# Mutating a minibinder against a BolA family protein

The target was a BolA family protein from Dictyostelia, possibly a single domain of it: MVITTQILESRLKETFKDEKDKITIEDLSGGCGAKFQIIIGSDQFTGLGLLERHRLVNNLISDFMNDIHAVQLKTWTLSQYDEKIKQL

The starting minibinder was: GKKRKSHRERITAEEFMRAFRRAAERHNVDLDEEDIRMVREFLEEVEEEEGVDDADVVEVFFLQYKSFFAIRDDEDLRRARRDFLRELAKVRRQ

In silico complex, binder last:
């Protein structure tokens, strides 16, 4: 099965439903579905350390991970998102 | 000293990367430059975070990057993690 950015986004929107939430997903493998960058900006991350945030997101997409070679996660609060997205 | 400072310095990104590369080689995994960059960026973010437990870093690393080790089930995961920890211990003794 080829995993697409749309499949990943749909899955993540089940949890990150706020209109303010930001989800940006890029296929780093030219559309082959092998490598993705996933950036999530949400205040659901407030009060969670970096590893807790990563664990949360990894658990949400775990069933896709057998079909994906690699995922780079960025798990930011909304204020971090506004600041850090400029650096990409 | 008498004892390791049990509260000793956290695993550095360099130590982790050396152990990671050696473990990946033992599992016949080919890593390209982008794979290495992804892992390095993750580890650098972790180094910036305070109060992080090394055991949690390893757990999340394997949760996120298990595909690099061709992990098909929990037994493969346990084996890969064990091999990584062995390599890490070797790196930190040097």
């Amino acid at each position: 099965m080829v995993i697409t950015t749309q499949i990943l986004e749909s899955r993540l929107k089940e949890t990150f439903k706020d209109e303010k939430d930001k989800i940006t997903i890029e296929d780093l493998s030219g559309g082959c579905g092998a490598k993705f960058q996933i950036i999530i900006g949400s205040d659901q991350f407030t009060g969670l350390g970096l590893l807790e945030r990563h664990r949360l997101v990894n658990n949400l997409i775990s069933d896709f991970m057998n079909d994906i070679h690699a995922v780079q996660l960025k798990t930011w609060t909304l204020s971090q998102y506004d600041e850090k997205i400029k650096q990409l | 000293g008498k004892k390791r400072k049990s509260h000793r310095e956290r695993i550095t990104a360099e130590e982790f990367m050396r152990a990671f590369r050696r473990a990946a080689e033992r599992h016949n995994v080919d890593l390209d430059e982008e794979d290495i960059r992804m892992v390095r960026e993750f580890l650098e973010e972790v180094e910036e975070e305070e109060g992080v437990d090394d055991a949690d870093v390893v757990e999340v690393f394997f949760l996120q990057y298990k595909s690099f080790f061709a992990i098909r089930d929990d037994e493969d995961l346990r084996r890969a993690r064990r091999d990584f920890l062995r390599e890490l211990a070797k790196v930190r003794r040097q």

All structures and effects on binding described here came from prediction, not from laboratory measurement.

1. E41K, V60L and L63E together scored far below the parent, the starting design. Binder E41 had formed a salt bridge with target K74 and a hydrogen bond with Q72; lysine kept neither and probably brought an unwelcome positive charge. L60 shifted from the target's L51 and R55 to L50, L51 and H54, while binder F42 lost its packing there. E63 traded contact with target N58 for a salt bridge to R55.

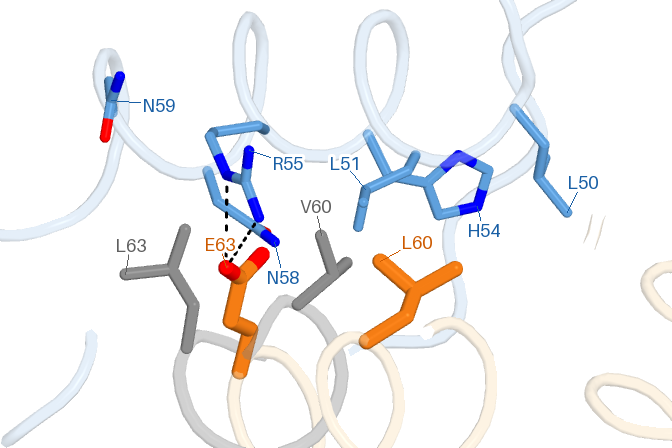
V60L and L63E beside target L50, L51, H54, R55 and N58, with old side chains gray, new ones orange and target residues blue. Dashes in these pictures mark polar contacts in a single prediction; a bond that most other predictions lack is treated as absent in the text.

2. With E34Y, Q64Y and S67V, the design was a much poorer predicted binder. Y34 lost the salt bridge to target K35 and only grazed L28. Y64 hydrogen-bonded to the backbone of target H54 and N58 but gave up glutamine's bond to V71. Valine, lacking a hydroxyl, could not reproduce S67's bond to the target's H69 backbone.

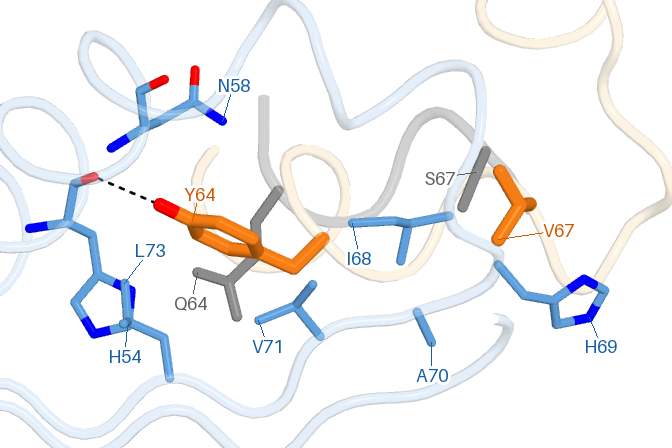
Q64Y and S67V with target H54, N58, H69 and V71.

3. D35H, E49W, V60L and K66H were greatly inferior by the score. Binder D35 had engaged target K35 through a salt bridge and H69 through a hydrogen bond, and histidine lost both. W49 lay against target L50 and R53 without glutamate's bond to the L50 backbone. L60 again reached L50 and H54, while binder position 66 stayed marginal.

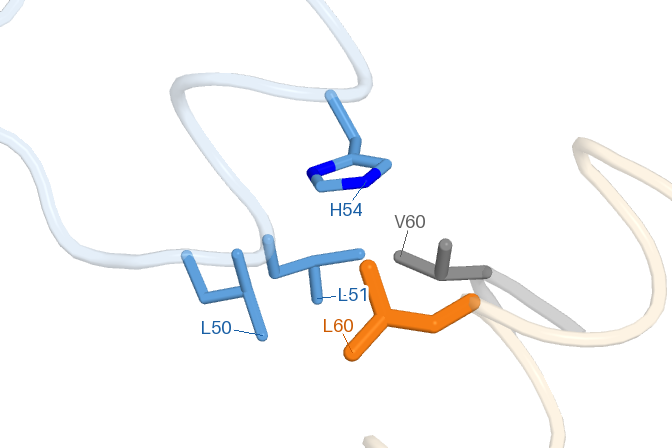
V60L with target L50, L51 and H54, the old binder overlaid on the new pose.

4. E41T, F42M and K66R scored below the parent. T41 still touched target Q72 but lost the bonds to it and K74. M42 made no persistent contact, where the phenyl ring had covered target L51 and H54. R66 gained a hydrogen bond to target N58 and contact with M65, apparently too little to compensate.

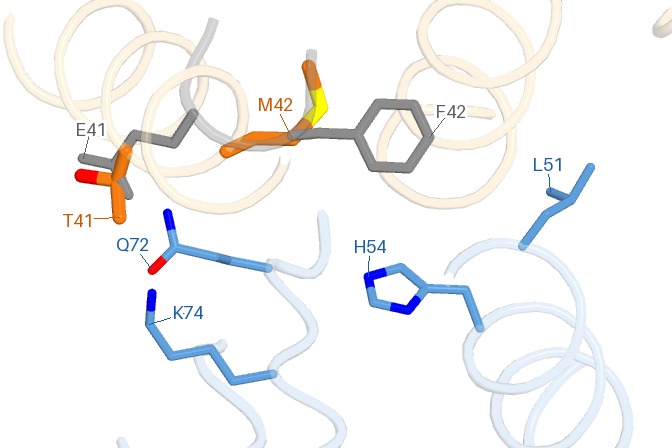
E41T and F42M near target L51, H54, Q72 and K74.

5. Combining E34P, F42V, E45K and V60M gave a far poorer predicted binder. The complex could not be modelled reliably, so the new contacts were unknown. Proline may have disturbed the binder's second helix, and K45 put a positive charge where glutamate had paired with target K74.

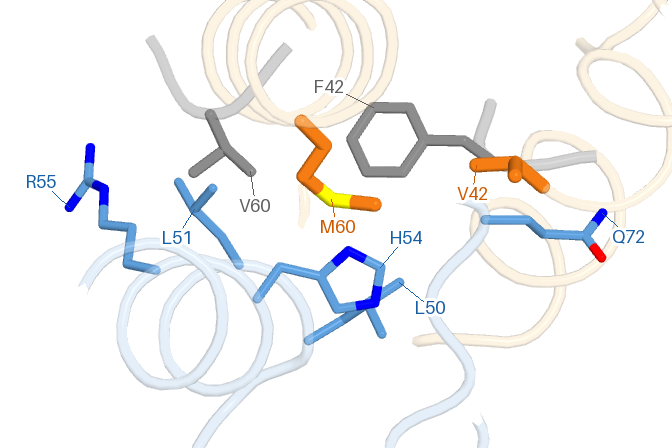
V60M and F42V with target L50, L51, H54 and R55.

6. L63V, K66E and F68Y fell far below the parent in score. V63 kept its contact with target N58, E66 remained peripheral, and Y68 held A70 but left H69. Binder E34 and D35 also lost bonds to target K35 and H69, respectively. These modest changes did not clearly explain so large a drop.

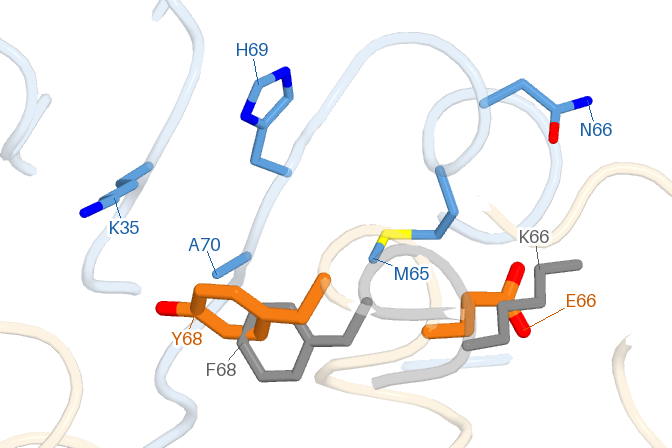
F68Y and K66E near target M65, N66, H69 and A70.

7. The variant carrying M38I, Q64K, K66Y and S67I was far inferior by the score. Flexible M38 had spanned target K35, A70 and Q72, whereas the shorter, branched isoleucine reached only Q72. K64 bonded to target H54 instead of N58 and V71. Y66 rested on target M65, and I67 exchanged the hydrogen bond to H69 for wider packing.

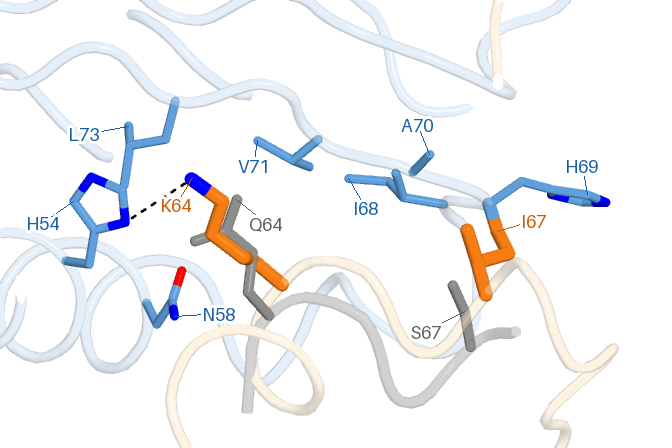
Q64K and S67I with target H54, N58, H69 and V71.

8. E49Y, Q64E and F68N made a much poorer predicted binder. Y49 still touched target L50 but lost the bond to its backbone. E64 bonded to target H54 and the V71 backbone while abandoning N58, perhaps because a carboxylate lacks the amide's hydrogen-bond donor. N68 bonded to the target's H69 backbone but left A70 uncovered.

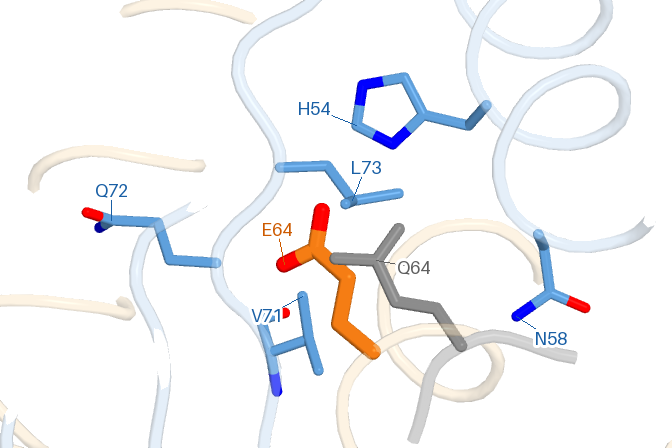
Q64E among target H54, N58, V71 and L73.

9. F42L, E45F and D56N scored far below the parent. L42 withdrew from target L51 and H54. F45 spread across target L50, H54, K74 and W76, but the salt bridges from binder positions 41 and 45 to K74 vanished, as did that from position 56 to R55. The added nonpolar contact seemingly could not make up for these losses.

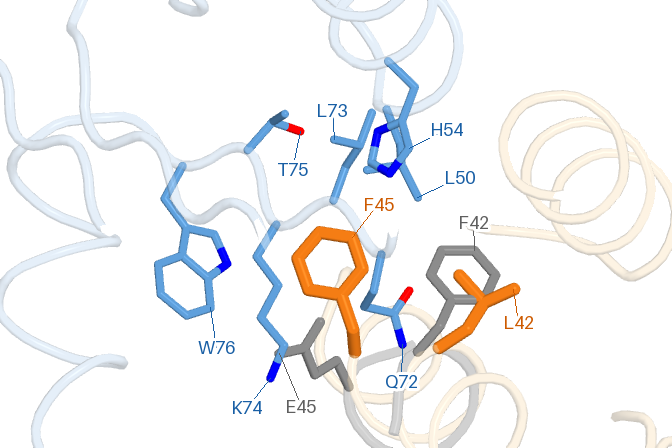
E45F and F42L with target L50, H54, K74 and W76, the old binder overlaid on the new pose.

10. E34M, E49Q and V57I proved inferior by the score. M34 stayed against target L28 without the salt bridge to K35. Q49 lost the bond to the target's L50 backbone, which a carboxylate may accept more readily, and I57 lost valine's faint contact with L51.

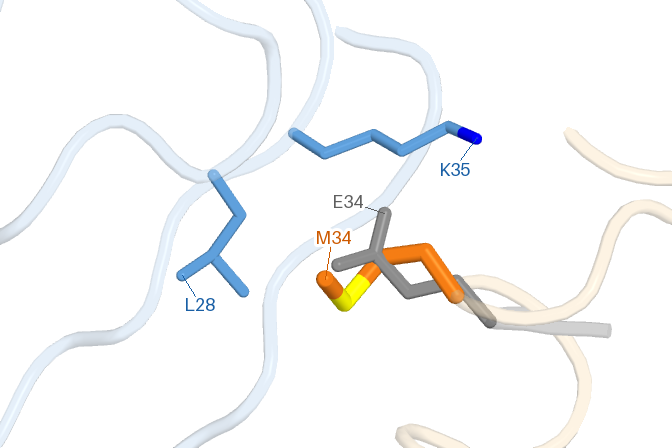
E34M beside target L28 and K35.

11. With D35N, E49I, Q64L and S67A, the score dropped far below the parent's. No trustworthy pose emerged. The mutations removed the charge facing target K35 and the side chains that had hydrogen-bonded to L50, N58, V71 and H69, so a broad loss of polar anchoring was a plausible cause.

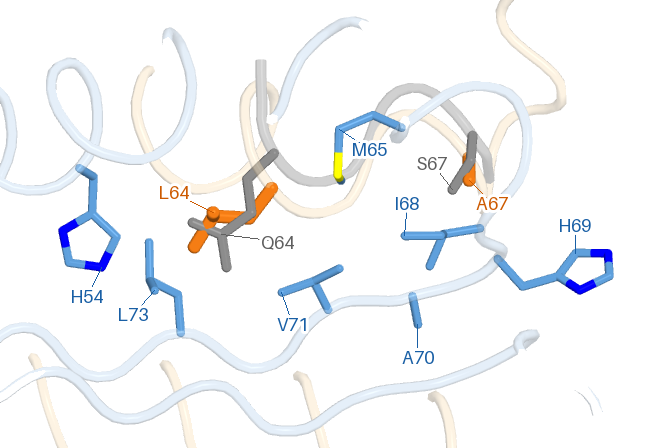
Q64L and S67A with target H54, H69, V71 and L73.

12. D32S, E41S, Y65F and S67G yielded a better predicted binder, which became the parent. G67 made a backbone-to-backbone hydrogen bond with target H69, and F65 settled on A70, where tyrosine had only brushed V71. Removing the side chain at 67 may have let the chains approach more closely. S41 hydrogen-bonded to target K74, and binder M38 extended onto L28 and V71. The salt bridges from binder positions 32, 34 and 41 were lost, so they were evidently dispensable here. No single mutation could be credited.

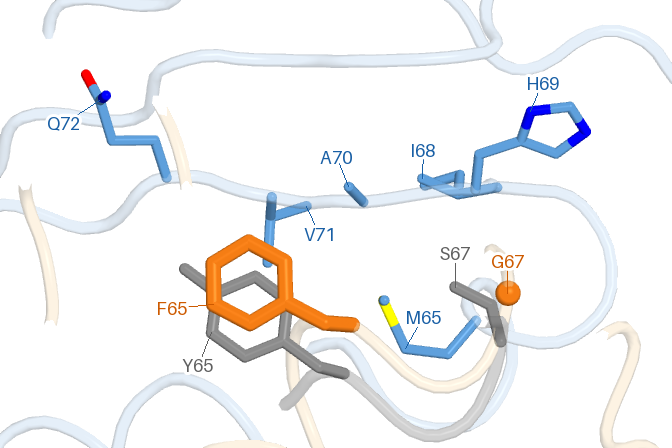
S67G and Y65F against target H69, A70 and V71.

13. M38N, V46M, V52Y and R72N scored below the new parent. N38 bonded to the target's V71 backbone but surrendered methionine's packing on L28, K35 and A70, the likeliest cost. That came alongside gains for M46 on target L50, L51 and H54, for Y52 at the L50 and L51 backbone, and for N72 on N66.

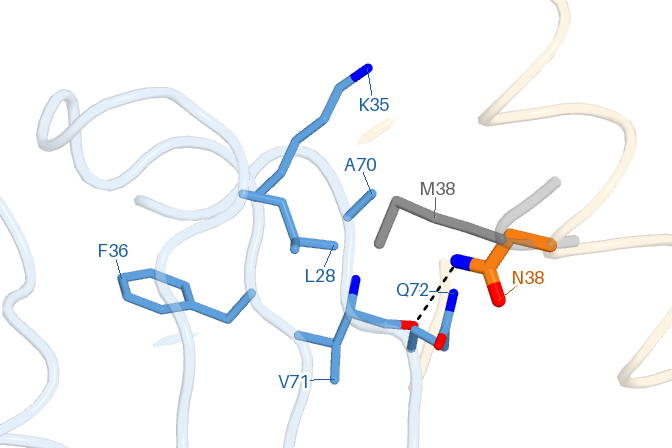
M38N with target L28, K35, A70, V71 and Q72.

14. E34D, R37V, E59M and L63A scored about level with the parent, which was retained. D34 left target L28, V37 lost a faint contact with Q72, and M59 gave up the salt bridge to R55. Alanine at 63 still reached target N58. The lost contacts therefore seemed to contribute little.

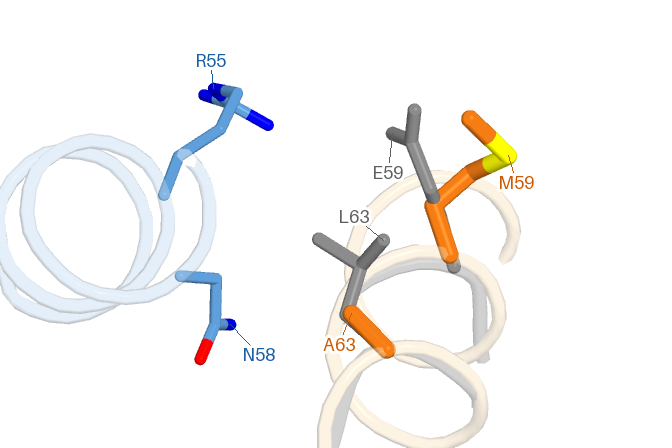
L63A and E59M beside target R55 and N58.

15. F42H, E49R, G67D and F68W were far inferior by the score. The model found no dependable arrangement of the two chains. Possible causes included crowding near target H69 and A70 by D67 and W68, a more polar ring facing L51, and charge reversal beside L50.

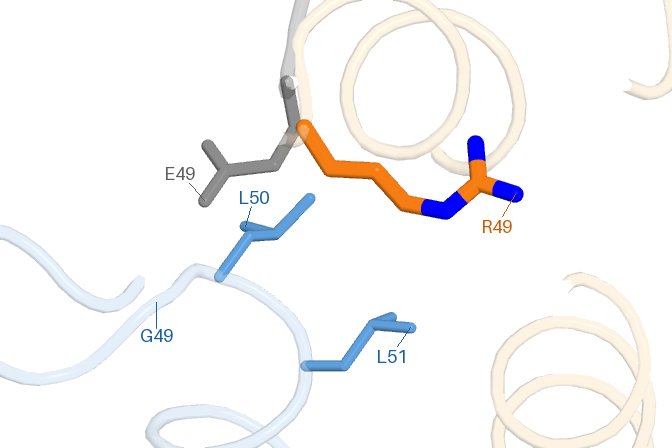
E49R near target L50 and L51, the variant overlaid on the earlier design's pose.

16. E34L, Q64N and F68I scored above the parent and were carried forward. L34 packed against target K35 as well as L28, as suits a nonpolar residue beside a leucine and a lysine's aliphatic stem. N64 added a hydrogen bond to target H54 while keeping those to N58 and the V71 backbone, suggesting that the shorter amide fitted well. I68 preserved phenylalanine's contacts with target H69 and A70. The individual contributions were not separated.

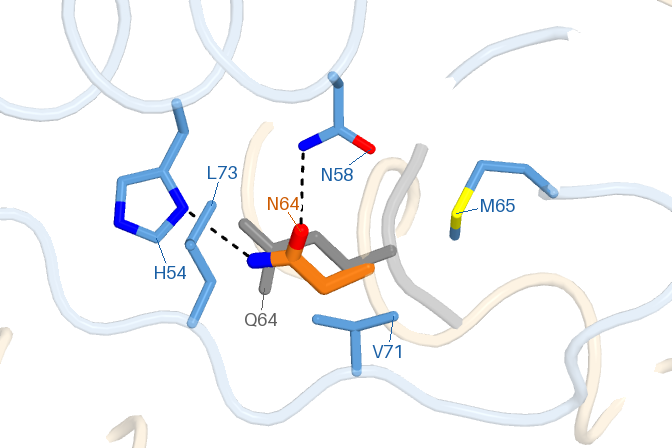
Q64N among target H54, N58 and V71.

17. S32W, K66Q, G67Y and R72Q produced a far poorer predicted binder. Y67 lay on target M65 and H69 but lost the backbone hydrogen bond to H69. W32 hardly reached target K35, and the new glutamines lost only glancing contacts with N66, making position 67 the main suspect.

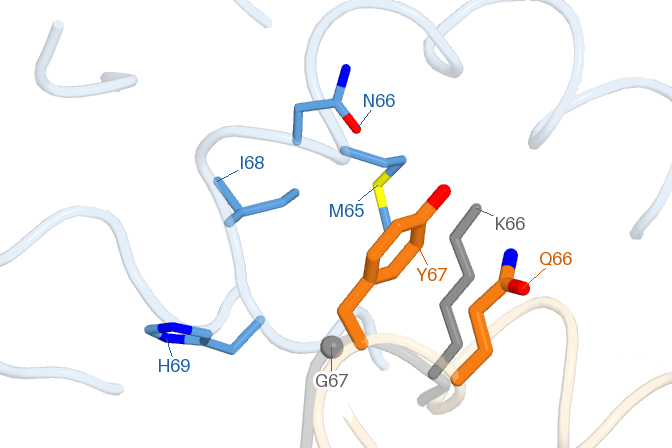
G67Y and K66Q near target M65, N66 and H69.

18. M38W, E48Y and G67F scored far below the parent. W38 touched the same target residues as methionine, but binder L34 and D35 lost their hold on L28 and K35, possibly displaced by the bulky indole. Y48 forfeited a salt bridge to target K84. F67, like tyrosine, gained packing at the expense of the backbone bond to target H69.

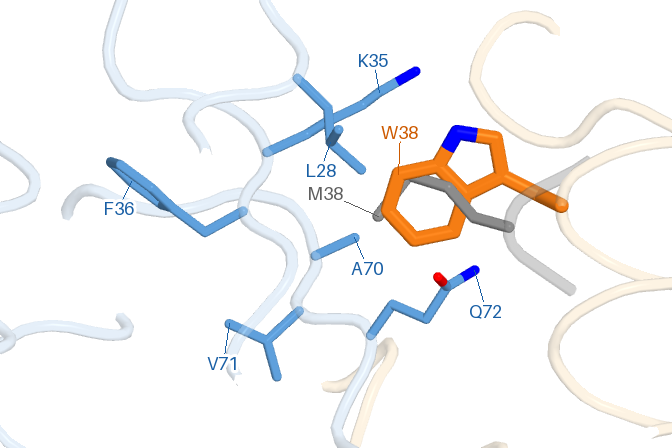
M38W with target L28, K35, A70, V71 and Q72.

The best design came from trial 16 and combined D32S, E34L, E41S, Q64N, Y65F, S67G and F68I. It scored above the start, with a confidently predicted interface: GKKRKSHRERITAEEFMRAFRRAAERHNVDLSELDIRMVRSFLEEVEEEEGVDDADVVEVFFLNFKGIFAIRDDEDLRRARRDFLRELAKVRRQ

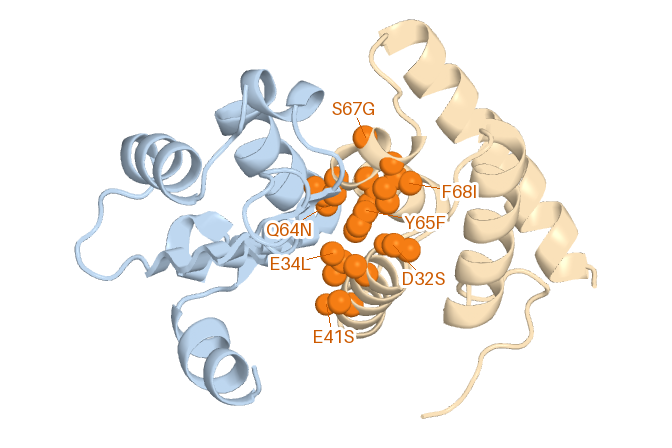
The final complex, with the target pale blue, the binder pale orange and the mutated side chains as orange spheres.

The predictions favored close backbone contact with target H69 and V71, supported by glycine at binder position 67, a short amide at 64 bonding to H54 and N58, and nonpolar F65 and I68 over A70. Nearby, they favored leucine at 34 and flexible methionine at 38 against target L28 and K35, with compact V60 on the L50, L51 and H54 patch. Acidic binder residues complemented the target's positive charges: D35 with K35, E45 with K74 and K84, E48 with K84, and E49 with R53. A small serine sufficed at 41, and the salt bridge from 59 appeared optional.

The predictions disfavored bulky side chains at binder position 67, larger ones at 60, and replacement of D35, M38, E45 or E49. Every variant lacking F42 also scored lower, although that residue was not among the final contacts. Since mutations always came in groups, these preferences remained inferences, but extra packing repeatedly failed to offset lost polar anchors.